Student: The target is pyroglutamyl-peptidase I, with this sequence: MPDNRRGDGVLVVGLGRFGASIALTLEKLGTNVLAIDSRPDLVQEYSGRLTHVVEADGTNMDALHQVGAAGFDVAVVGVGTSVEASVLITANLVDLAGPIIWAKAISASHGKILERIGAHHVVFPEKDAGQRVAHLVNGHLLDYIEFDDDWAIVKMRPPREIQGFTLAESDIRSKYGVTVVGVKSPGRDFTYAAPTTKVAVHDTLIVSGHTDLIERFANRP

The site combines helices, strands and loops, and the starting nanobody is: EVQLVESGGGLVQPGGSLRLSCAASGFTIGIDWQSWVRQAPGKGLEWIGRINEGGSTNYNPSLKSLVTISRDNSKNTLYLQMNSLRAEDTATYYCATLAFRKGNTGSAYWGQGTTVTVSS

Predicted complex (target, then binder):
Amino acid sequence: MPDNRRGDGVLVVGLGRFGASIALTLEKLGTNVLAIDSRPDLVQEYSGRLTHVVEADGTNMDALHQVGAAGFDVAVVGVGTSVEASVLITANLVDLAGPIIWAKAISASHGKILERIGAHHVVFPEKDAGQRVAHLVNGHLLDYIEFDDDWAIVKMRPPREIQGFTLAESDIRSKYGVTVVGVKSPGRDFTYAAPTTKVAVHDTLIVSGHTDLIERFANRP
Amino acid sequence: EVQLVESGGGLVQPGGSLRLSCAASGFTIGIDWQSWVRQAPGKGLEWIGRINEGGSTNYNPSLKSLVTISRDNSKNTLYLQMNSLRAEDTATYYCATLAFRKGNTGSAYWGQGTTVTVSS
Repeated sequence: MPDNRRGDGVLVVGLGRFGASIALTLEKLGTNVLAIDSRPDLVQEYSGRLTHVVEADGTNMDALHQVGAAGFDVAVVGVGTSVEASVLITANLVDLAGPIIWAKAISASHGKILERIGAHHVVFPEKDAGQRVAHLVNGHLLDYIEFDDDWAIVKMRPPREIQGFTLAESDIRSKYGVTVVGVKSPGRDFTYAAPTTKVAVHDTLIVSGHTDLIERFANRP
Repeated sequence: EVQLVESGGGLVQPGGSLRLSCAASGFTIGIDWQSWVRQAPGKGLEWIGRINEGGSTNYNPSLKSLVTISRDNSKNTLYLQMNSLRAEDTATYYCATLAFRKGNTGSAYWGQGTTVTVSS
């Protein structure tokens, strides 16, 4: 019988805020996690909150062998306090040729190095969070997710001009170039948008479209 | 004191089979993760596979059809069964353990190794 279900899951290297959040969330999702960090106080902090936590130095290839790093499907390098440690850990994981590698970068140049040495995915959590918050601080958007080519999905309050009307009556796609995907009324579940969906003052909209057009739609008086 | 002692190595002909043992003392292996790793002469370390505390195994894909890892908790012993051995399987074989304790840090331990030679 082929064994297509691996239980090995994810190796998380670094229990700073980024790595710890990933490890805790993965366990909540039912994924097996081994978390490692070279700092004993962090290992102790998470040993009662994560199933498997080990004090190990990911820059030491022997330590990575001892924890069986090559056998994990995915490895996450969550080290953000030292570019040197981040690069060394990533390089060691690449040399093992086992897991798919996700690495945190703290700058564009750090990210370029991580990509060049073989990280499969590079993320910029501070940059991404800052850009998201920038779209929210003006008060027009309640949540913001950007995709490639400046497309976004947002959560927002309806502009006054569409309040009290159906989506068909408001003609949002033709008039503003964006699509209302869903509507949530207070105390009720999310519903998919339909032409007959009526938008109330206290509703929350889920809207998809080009970022510029969404911002213009959201900024209407 | 935690110790891991590998045994069962030796000379074997190509196509043969061999079972390696790793006797653990100073801790109980049944609640920990154990791995086998090997090192061919002049080469780097190669991970063979792991057995978790629940008994689930995971193997290096290139070796999966040739090896089986098992554990006998009553003897506190880890095993590596190897079949259809080839000259390229000549190596020193090591067992390693991640010893977890509830509410404690895990610790890694490494055996001294046992040598397997596959030769006509």

How do they meet?

Tutor: Numbering each chain sequentially, binder Trp33 and Phe100 cover target Leu34 and His52, while binder Arg50 pairs with target Asp8. Framework residues lie against the target's His65 to Gly71 stretch. Every structure and outcome here is a model's prediction rather than a measurement.

Student: Trial 1 makes N52L, L98I and T105N. Asn52 has no steady partner, Leu98 rests on target Val67, and Thr105 grazes the site. What happens?

Tutor: Computed binding goes down. No reliable pose emerges, so contacts cannot explain why.

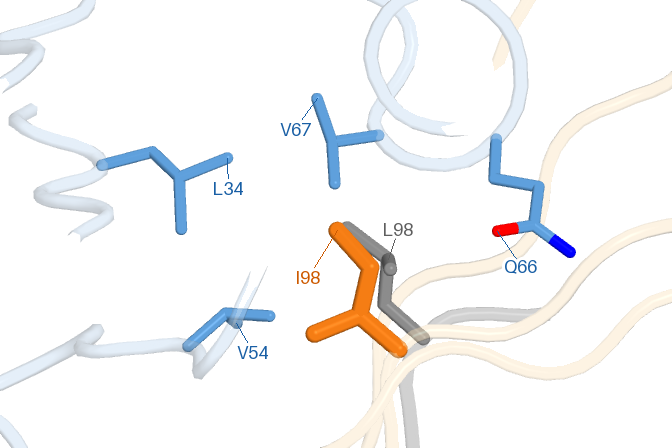
L98I near target Gln66 and Val67, with the old side chain gray, the new orange and target residues blue. Dashes in these pictures mark polar contacts in a single prediction; the description keeps to bonds found in a majority of the models.

Student: Trial 2 is Y59D, G103T and G106M. Tyr59 lacks steady contact, Gly103 brushes target Gln44 and Ser47, and Gly106 hydrogen-bonds backbone to backbone with target Val53.

Tutor: Predicted affinity decreases sharply, leaving the pose uncertain. Replacing glycines may crowd or stiffen CDR3.

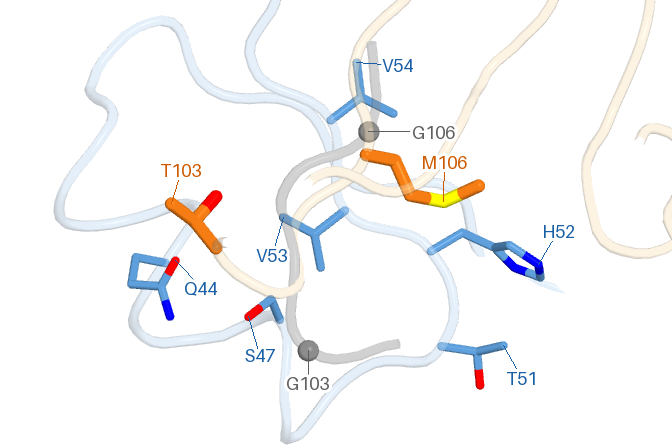
G106M and G103T near target Gln44, Ser47 and Val53.

Student: What about R50Y and N58G in trial 3? Arg50 salt-bridges target Asp8 and lies against Phe72; Asn58 hydrogen-bonds target Asp8 and Gly71.

Tutor: This is a much poorer predicted binder, with no dependable placement. Removing both partners of the target carboxylate is a plausible cause.

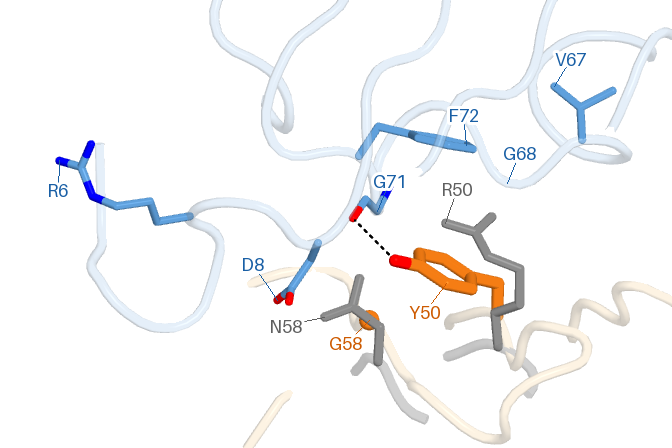
R50Y and N58G near target Asp8, Gly71 and Phe72.

Student: Trial 4 pairs E53D with N104G. Glu53 hydrogen-bonds target His52, and Asn104 skims target Ser47.

Tutor: Predicted affinity increases, and this becomes the baseline. The shorter Asp53 keeps that bond, Gly104 gains a backbone bond to target Val53, and binder Ala96 meets target Gln66. Glycine may let the loop approach the strand, though neither substitution is tested alone.

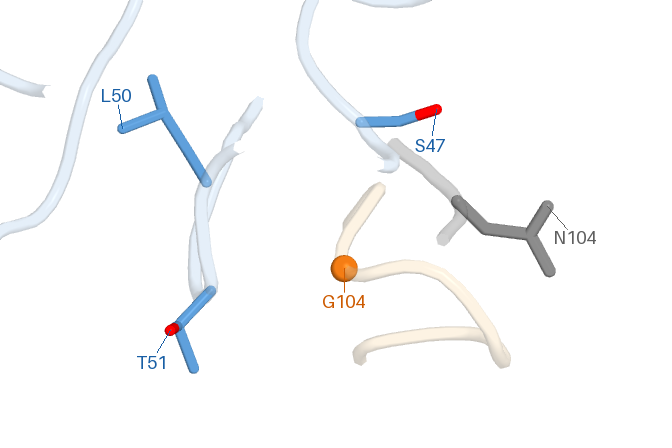
N104G near target Ser47, Leu50 and Thr51.

Student: Trial 5 brings W33S, G104S and G106V. Trp33 covers target Leu34, His52 and Phe72, and both glycines bond to target Val53.

Tutor: Computed binding goes down steeply, and the pose is unresolved. Serine probably leaves that largely nonpolar patch uncovered, while the added side chains may disturb backbone pairing.

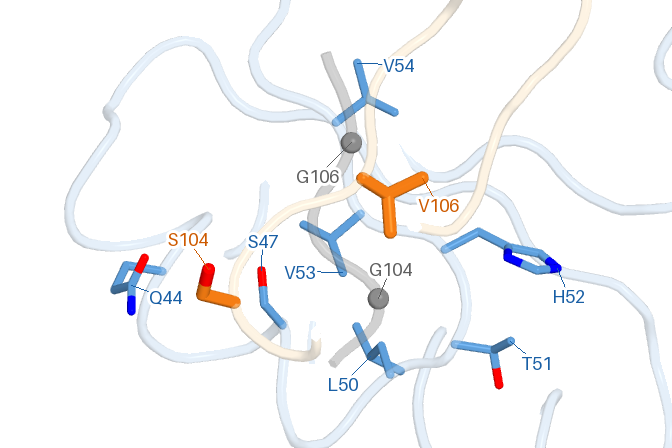
G106V and G104S near target His52, Val53 and Val54.

Student: Trial 6 combines R50F, N52H, G103S and A108S. Arg50 and Asn52 engage target Asp8, Gly103 bonds to target Gly48, and Ala108 touches target Gln66.

Tutor: The set is predicted to be strongly deleterious. No trustworthy pose remains, but phenylalanine's inability to form a salt bridge may contribute.

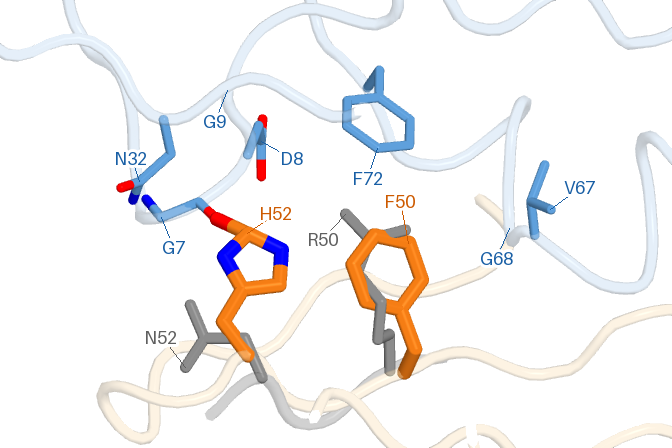
R50F and N52H near target Asp8 and Phe72.

Student: And trial 7, with N58D, A96N, F100L and Y109T? Asn58 contacts target Gly7 and Gly71, and Phe100 covers target Leu34, His52 and Val54. Ala96 meets target Gln66, which Tyr109 grazes.

Tutor: Predicted affinity decreases greatly, without a clear pose. One possibility is that Asp58 repels target Asp8.

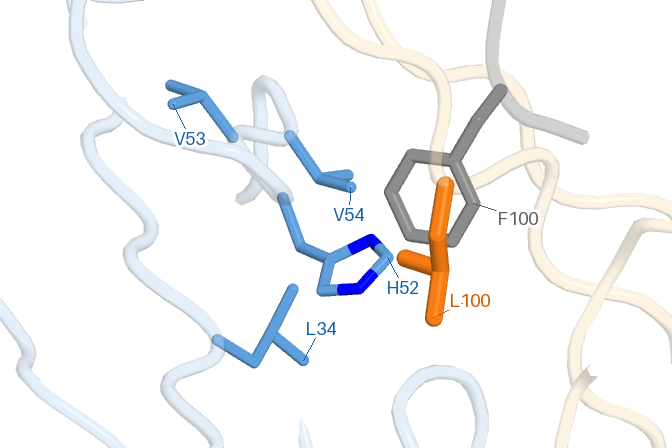
F100L near target Leu34, His52 and Val54.

Student: Trial 8 has F100V, G104D and T105V. Phe100 covers that same patch, while Gly104 and Thr105 hydrogen-bond target Val53 and Ser47, respectively.

Tutor: It is a far poorer predicted binder and cannot be placed reliably. Valine lacks threonine's hydroxyl, and aspartate may resist a turn that glycine allows.

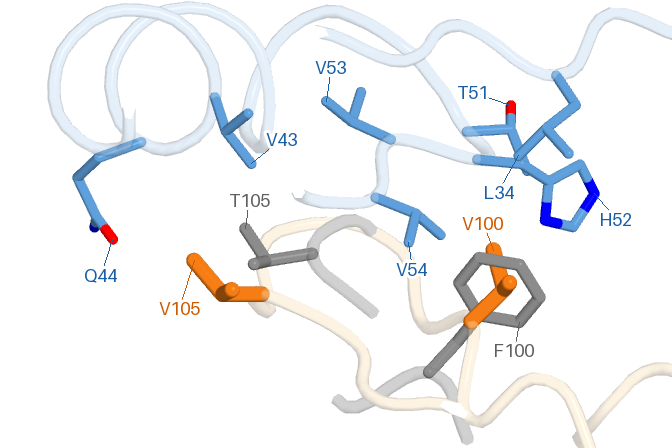
F100V and T105V near target Leu34, Val43 and His52.

Student: Trial 9 makes N58S, G104S, T105S and G106D. Asn58 bonds to target Gly71, Thr105 to target Ser47, and the glycines to target Val53.

Tutor: Computed binding goes far down, with no settled pose. Again, the loop may need its glycines to fit against the strand.

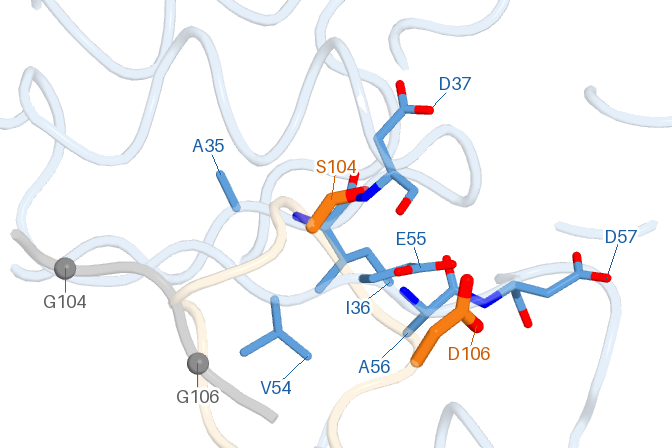
G104S and G106D with target Val54, Glu55 and Asp57.

Student: Trial 10 is Y59L, A96S and F100Q. Tyr59 has no steady partner, Ala96 touches target Gln66, and Phe100 covers the target's Leu34 patch.

Tutor: Computed binding goes up, so all three enter the baseline. Ser96 hydrogen-bonds the backbone of target Gln66, and binder Asp32 bonds to target His52. Yet Leu59 and Gln100 make no lasting contact, and the binder loses Arg50's salt bridge and Gly104's strand bond. The contacts do not readily explain the gain.

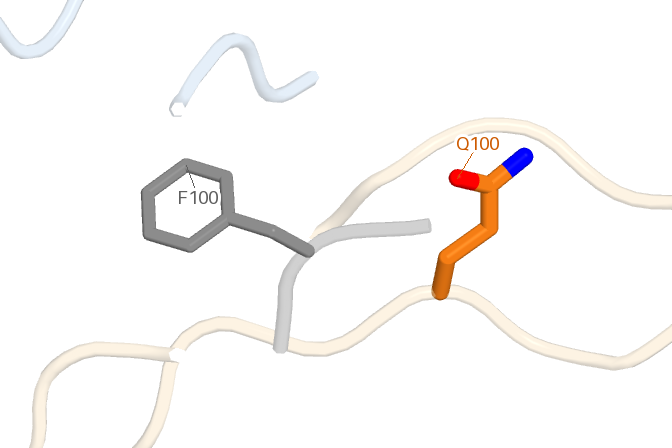
F100Q, with no target residue close enough to draw.

Student: How does trial 11 fare with R50E, N58I and Y109V? Arg50 bonds to the target backbone at Asp8 and Gly71, Asn58 also bonds to Gly71, and Tyr109 brushes target Gln66.

Tutor: Predicted affinity decreases steeply, and placement is uncertain. Glutamate probably repels target Asp8, and isoleucine's side chain cannot hydrogen-bond.

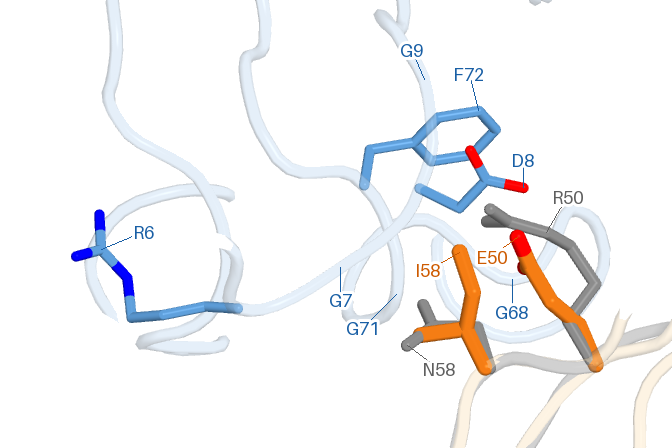
R50E and N58I with target Asp8, Gly71 and Phe72.

Student: Trial 12 uses R50L, D53L, S96G and Y109H. Arg50 and Tyr109 sit as before; Asp53 bonds to target His52, and Ser96 to target Gln66.

Tutor: Together they are predicted to be highly deleterious, giving no credible pose. Losing three hydrogen-bonding side chains could account for that.

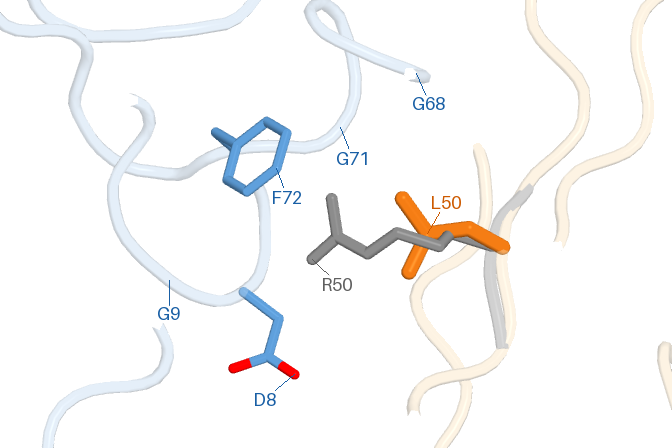
R50L with target Asp8, Gly71 and Phe72.

Student: Trial 13 makes W33P, R50L, D53Y and Y109R. Trp33 spans target residues including Leu34, His52 and Phe72; the others have the contacts just described.

Tutor: This too is a much poorer predicted binder of uncertain pose. Removing the indole and arginine together likely strips away both packing and polar anchoring.

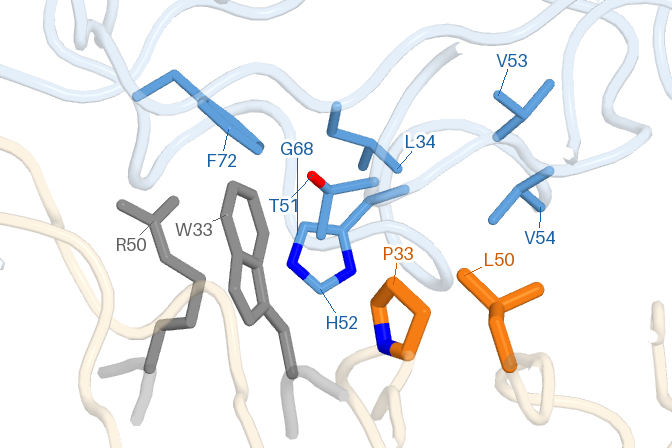
W33P and R50L near target Leu34, His52 and Phe72.

Student: Trial 14 has I31D, S96A, A99I and Q100F. Ile31 grazes target His52, Ser96 bonds to target Gln66, and Ala99 and Gln100 lack steady partners.

Tutor: It is a better predicted binder and becomes the baseline. Phe100 again covers target Leu34, His52 and Val54, Ala96 rests on target Gln66, and Arg50 regains its salt bridge. Ile99 only brushes target Val54, and Asp31 has no stable contact. Restored aromatic packing may help, but its share is not isolated.

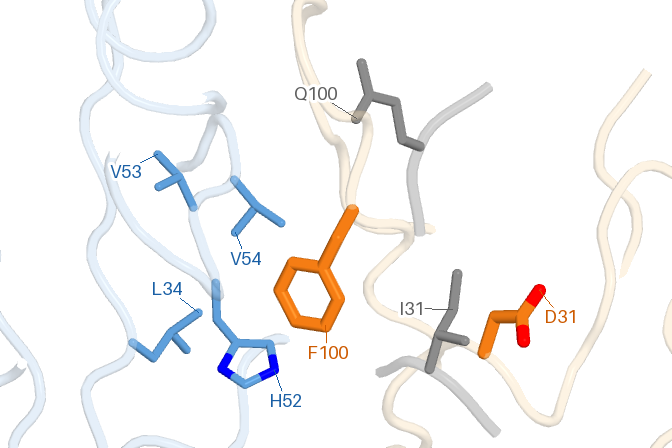
Q100F and I31D with target Leu34, His52 and Val54.

Student: What of N58R and S107M in trial 15? Asn58 bonds to target Asp8 and Gly71, while Ser107 skims target Val54 and Glu55.

Tutor: The pair is predicted to be roughly neutral, so the baseline stays. Arg58 keeps the Gly71 bond and salt-bridges target Asp73, and Met107 leans on target Glu55. These gains may merely offset position 58's lost contact with target Asp8.

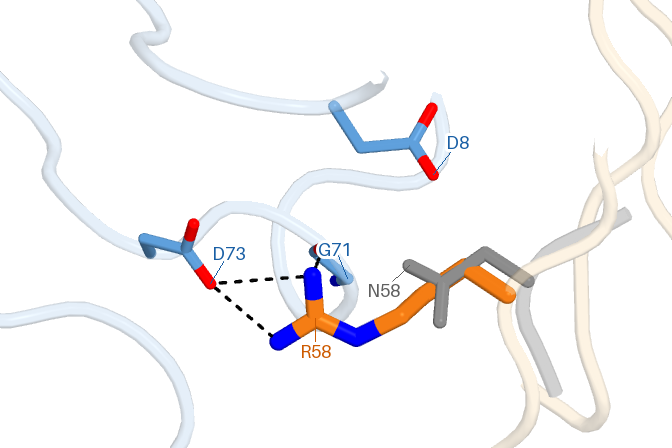
N58R near target Asp8, Gly71 and Asp73.

Student: Trial 16 combines W33F, F100E and G104N. Both original aromatics cover target Leu34 and His52, and Gly104's backbone bonds to target Ser47.

Tutor: Computed binding goes down sharply, without a reliable pose. A smaller ring and a carboxylate may suit that patch poorly, and losing glycine may strain the loop.

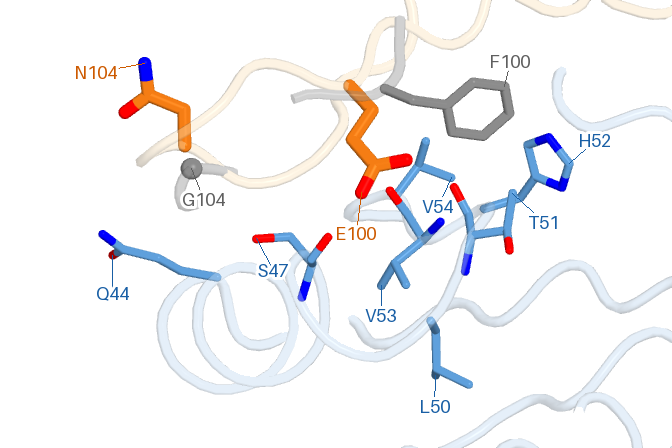
G104N and F100E with target Ser47, His52 and Val54.

Student: Trial 17 is D53L, T105S and Y109T. Asp53 bonds to target His52; Thr105 bonds to target Pro40 and nestles against Val43 and Glu55; Tyr109 grazes target Gln66.

Tutor: Predicted affinity decreases. Leu53 rests on target Asn32 instead, Ser105 and Thr109 make only glancing contact, and Arg50's salt bridge disappears. The lost polar bonds and threonine methyl probably outweigh the new packing.

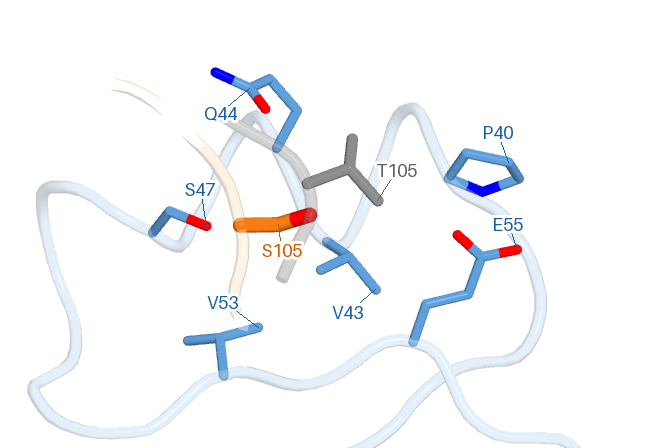
T105S near target Pro40, Val43 and Glu55.

Student: Which design comes out best overall?

Tutor: The trial 14 design, a far better predicted binder than the start, with a confidently modelled interface. It carries I31D, E53D, Y59L, A99I and N104G: EVQLVESGGGLVQPGGSLRLSCAASGFTIGDDWQSWVRQAPGKGLEWIGRINDGGSTNLNPSLKSLVTISRDNSKNTLYLQMNSLRAEDTATYYCATLIFRKGGTGSAYWGQGTTVTVSS

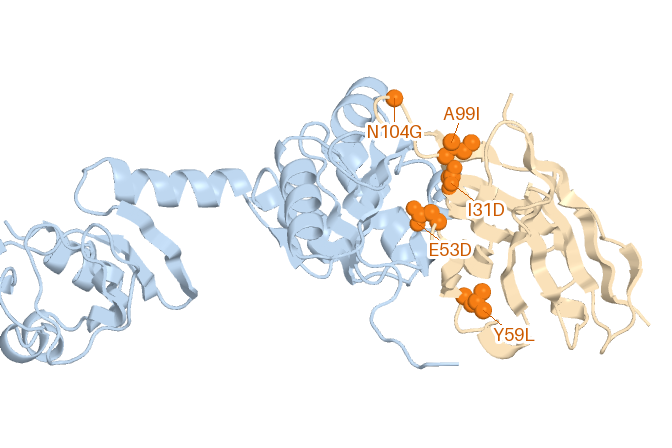
The final complex, with the target pale blue, the binder pale orange and side chains differing from the start as orange spheres.

Student: So what does this target want from a binder?

Tutor: The predictions favor aromatic Trp33 and Phe100 over target Leu34 and His52, with aliphatic Leu98 alongside, although Gln100 is tolerated in one combination. They favor positive Arg50 near target Asp8, a hydrogen-bond donor at binder position 58, and acidic Asp53 facing target His52. Binder glycines 103, 104 and 106 offer backbone bonds to target Gln44, Ser47 and Glu55, with Thr105 packed among them. The framework's nonpolar Leu45, Trp47 and Trp110 cover the target's Asp62 to Gly71 stretch.

The predictions disfavor replacing Trp33, Arg50 or those glycines, or putting a hydrophobic residue at binder position 53. Because the substitutions always come in groups, each preference remains an inference.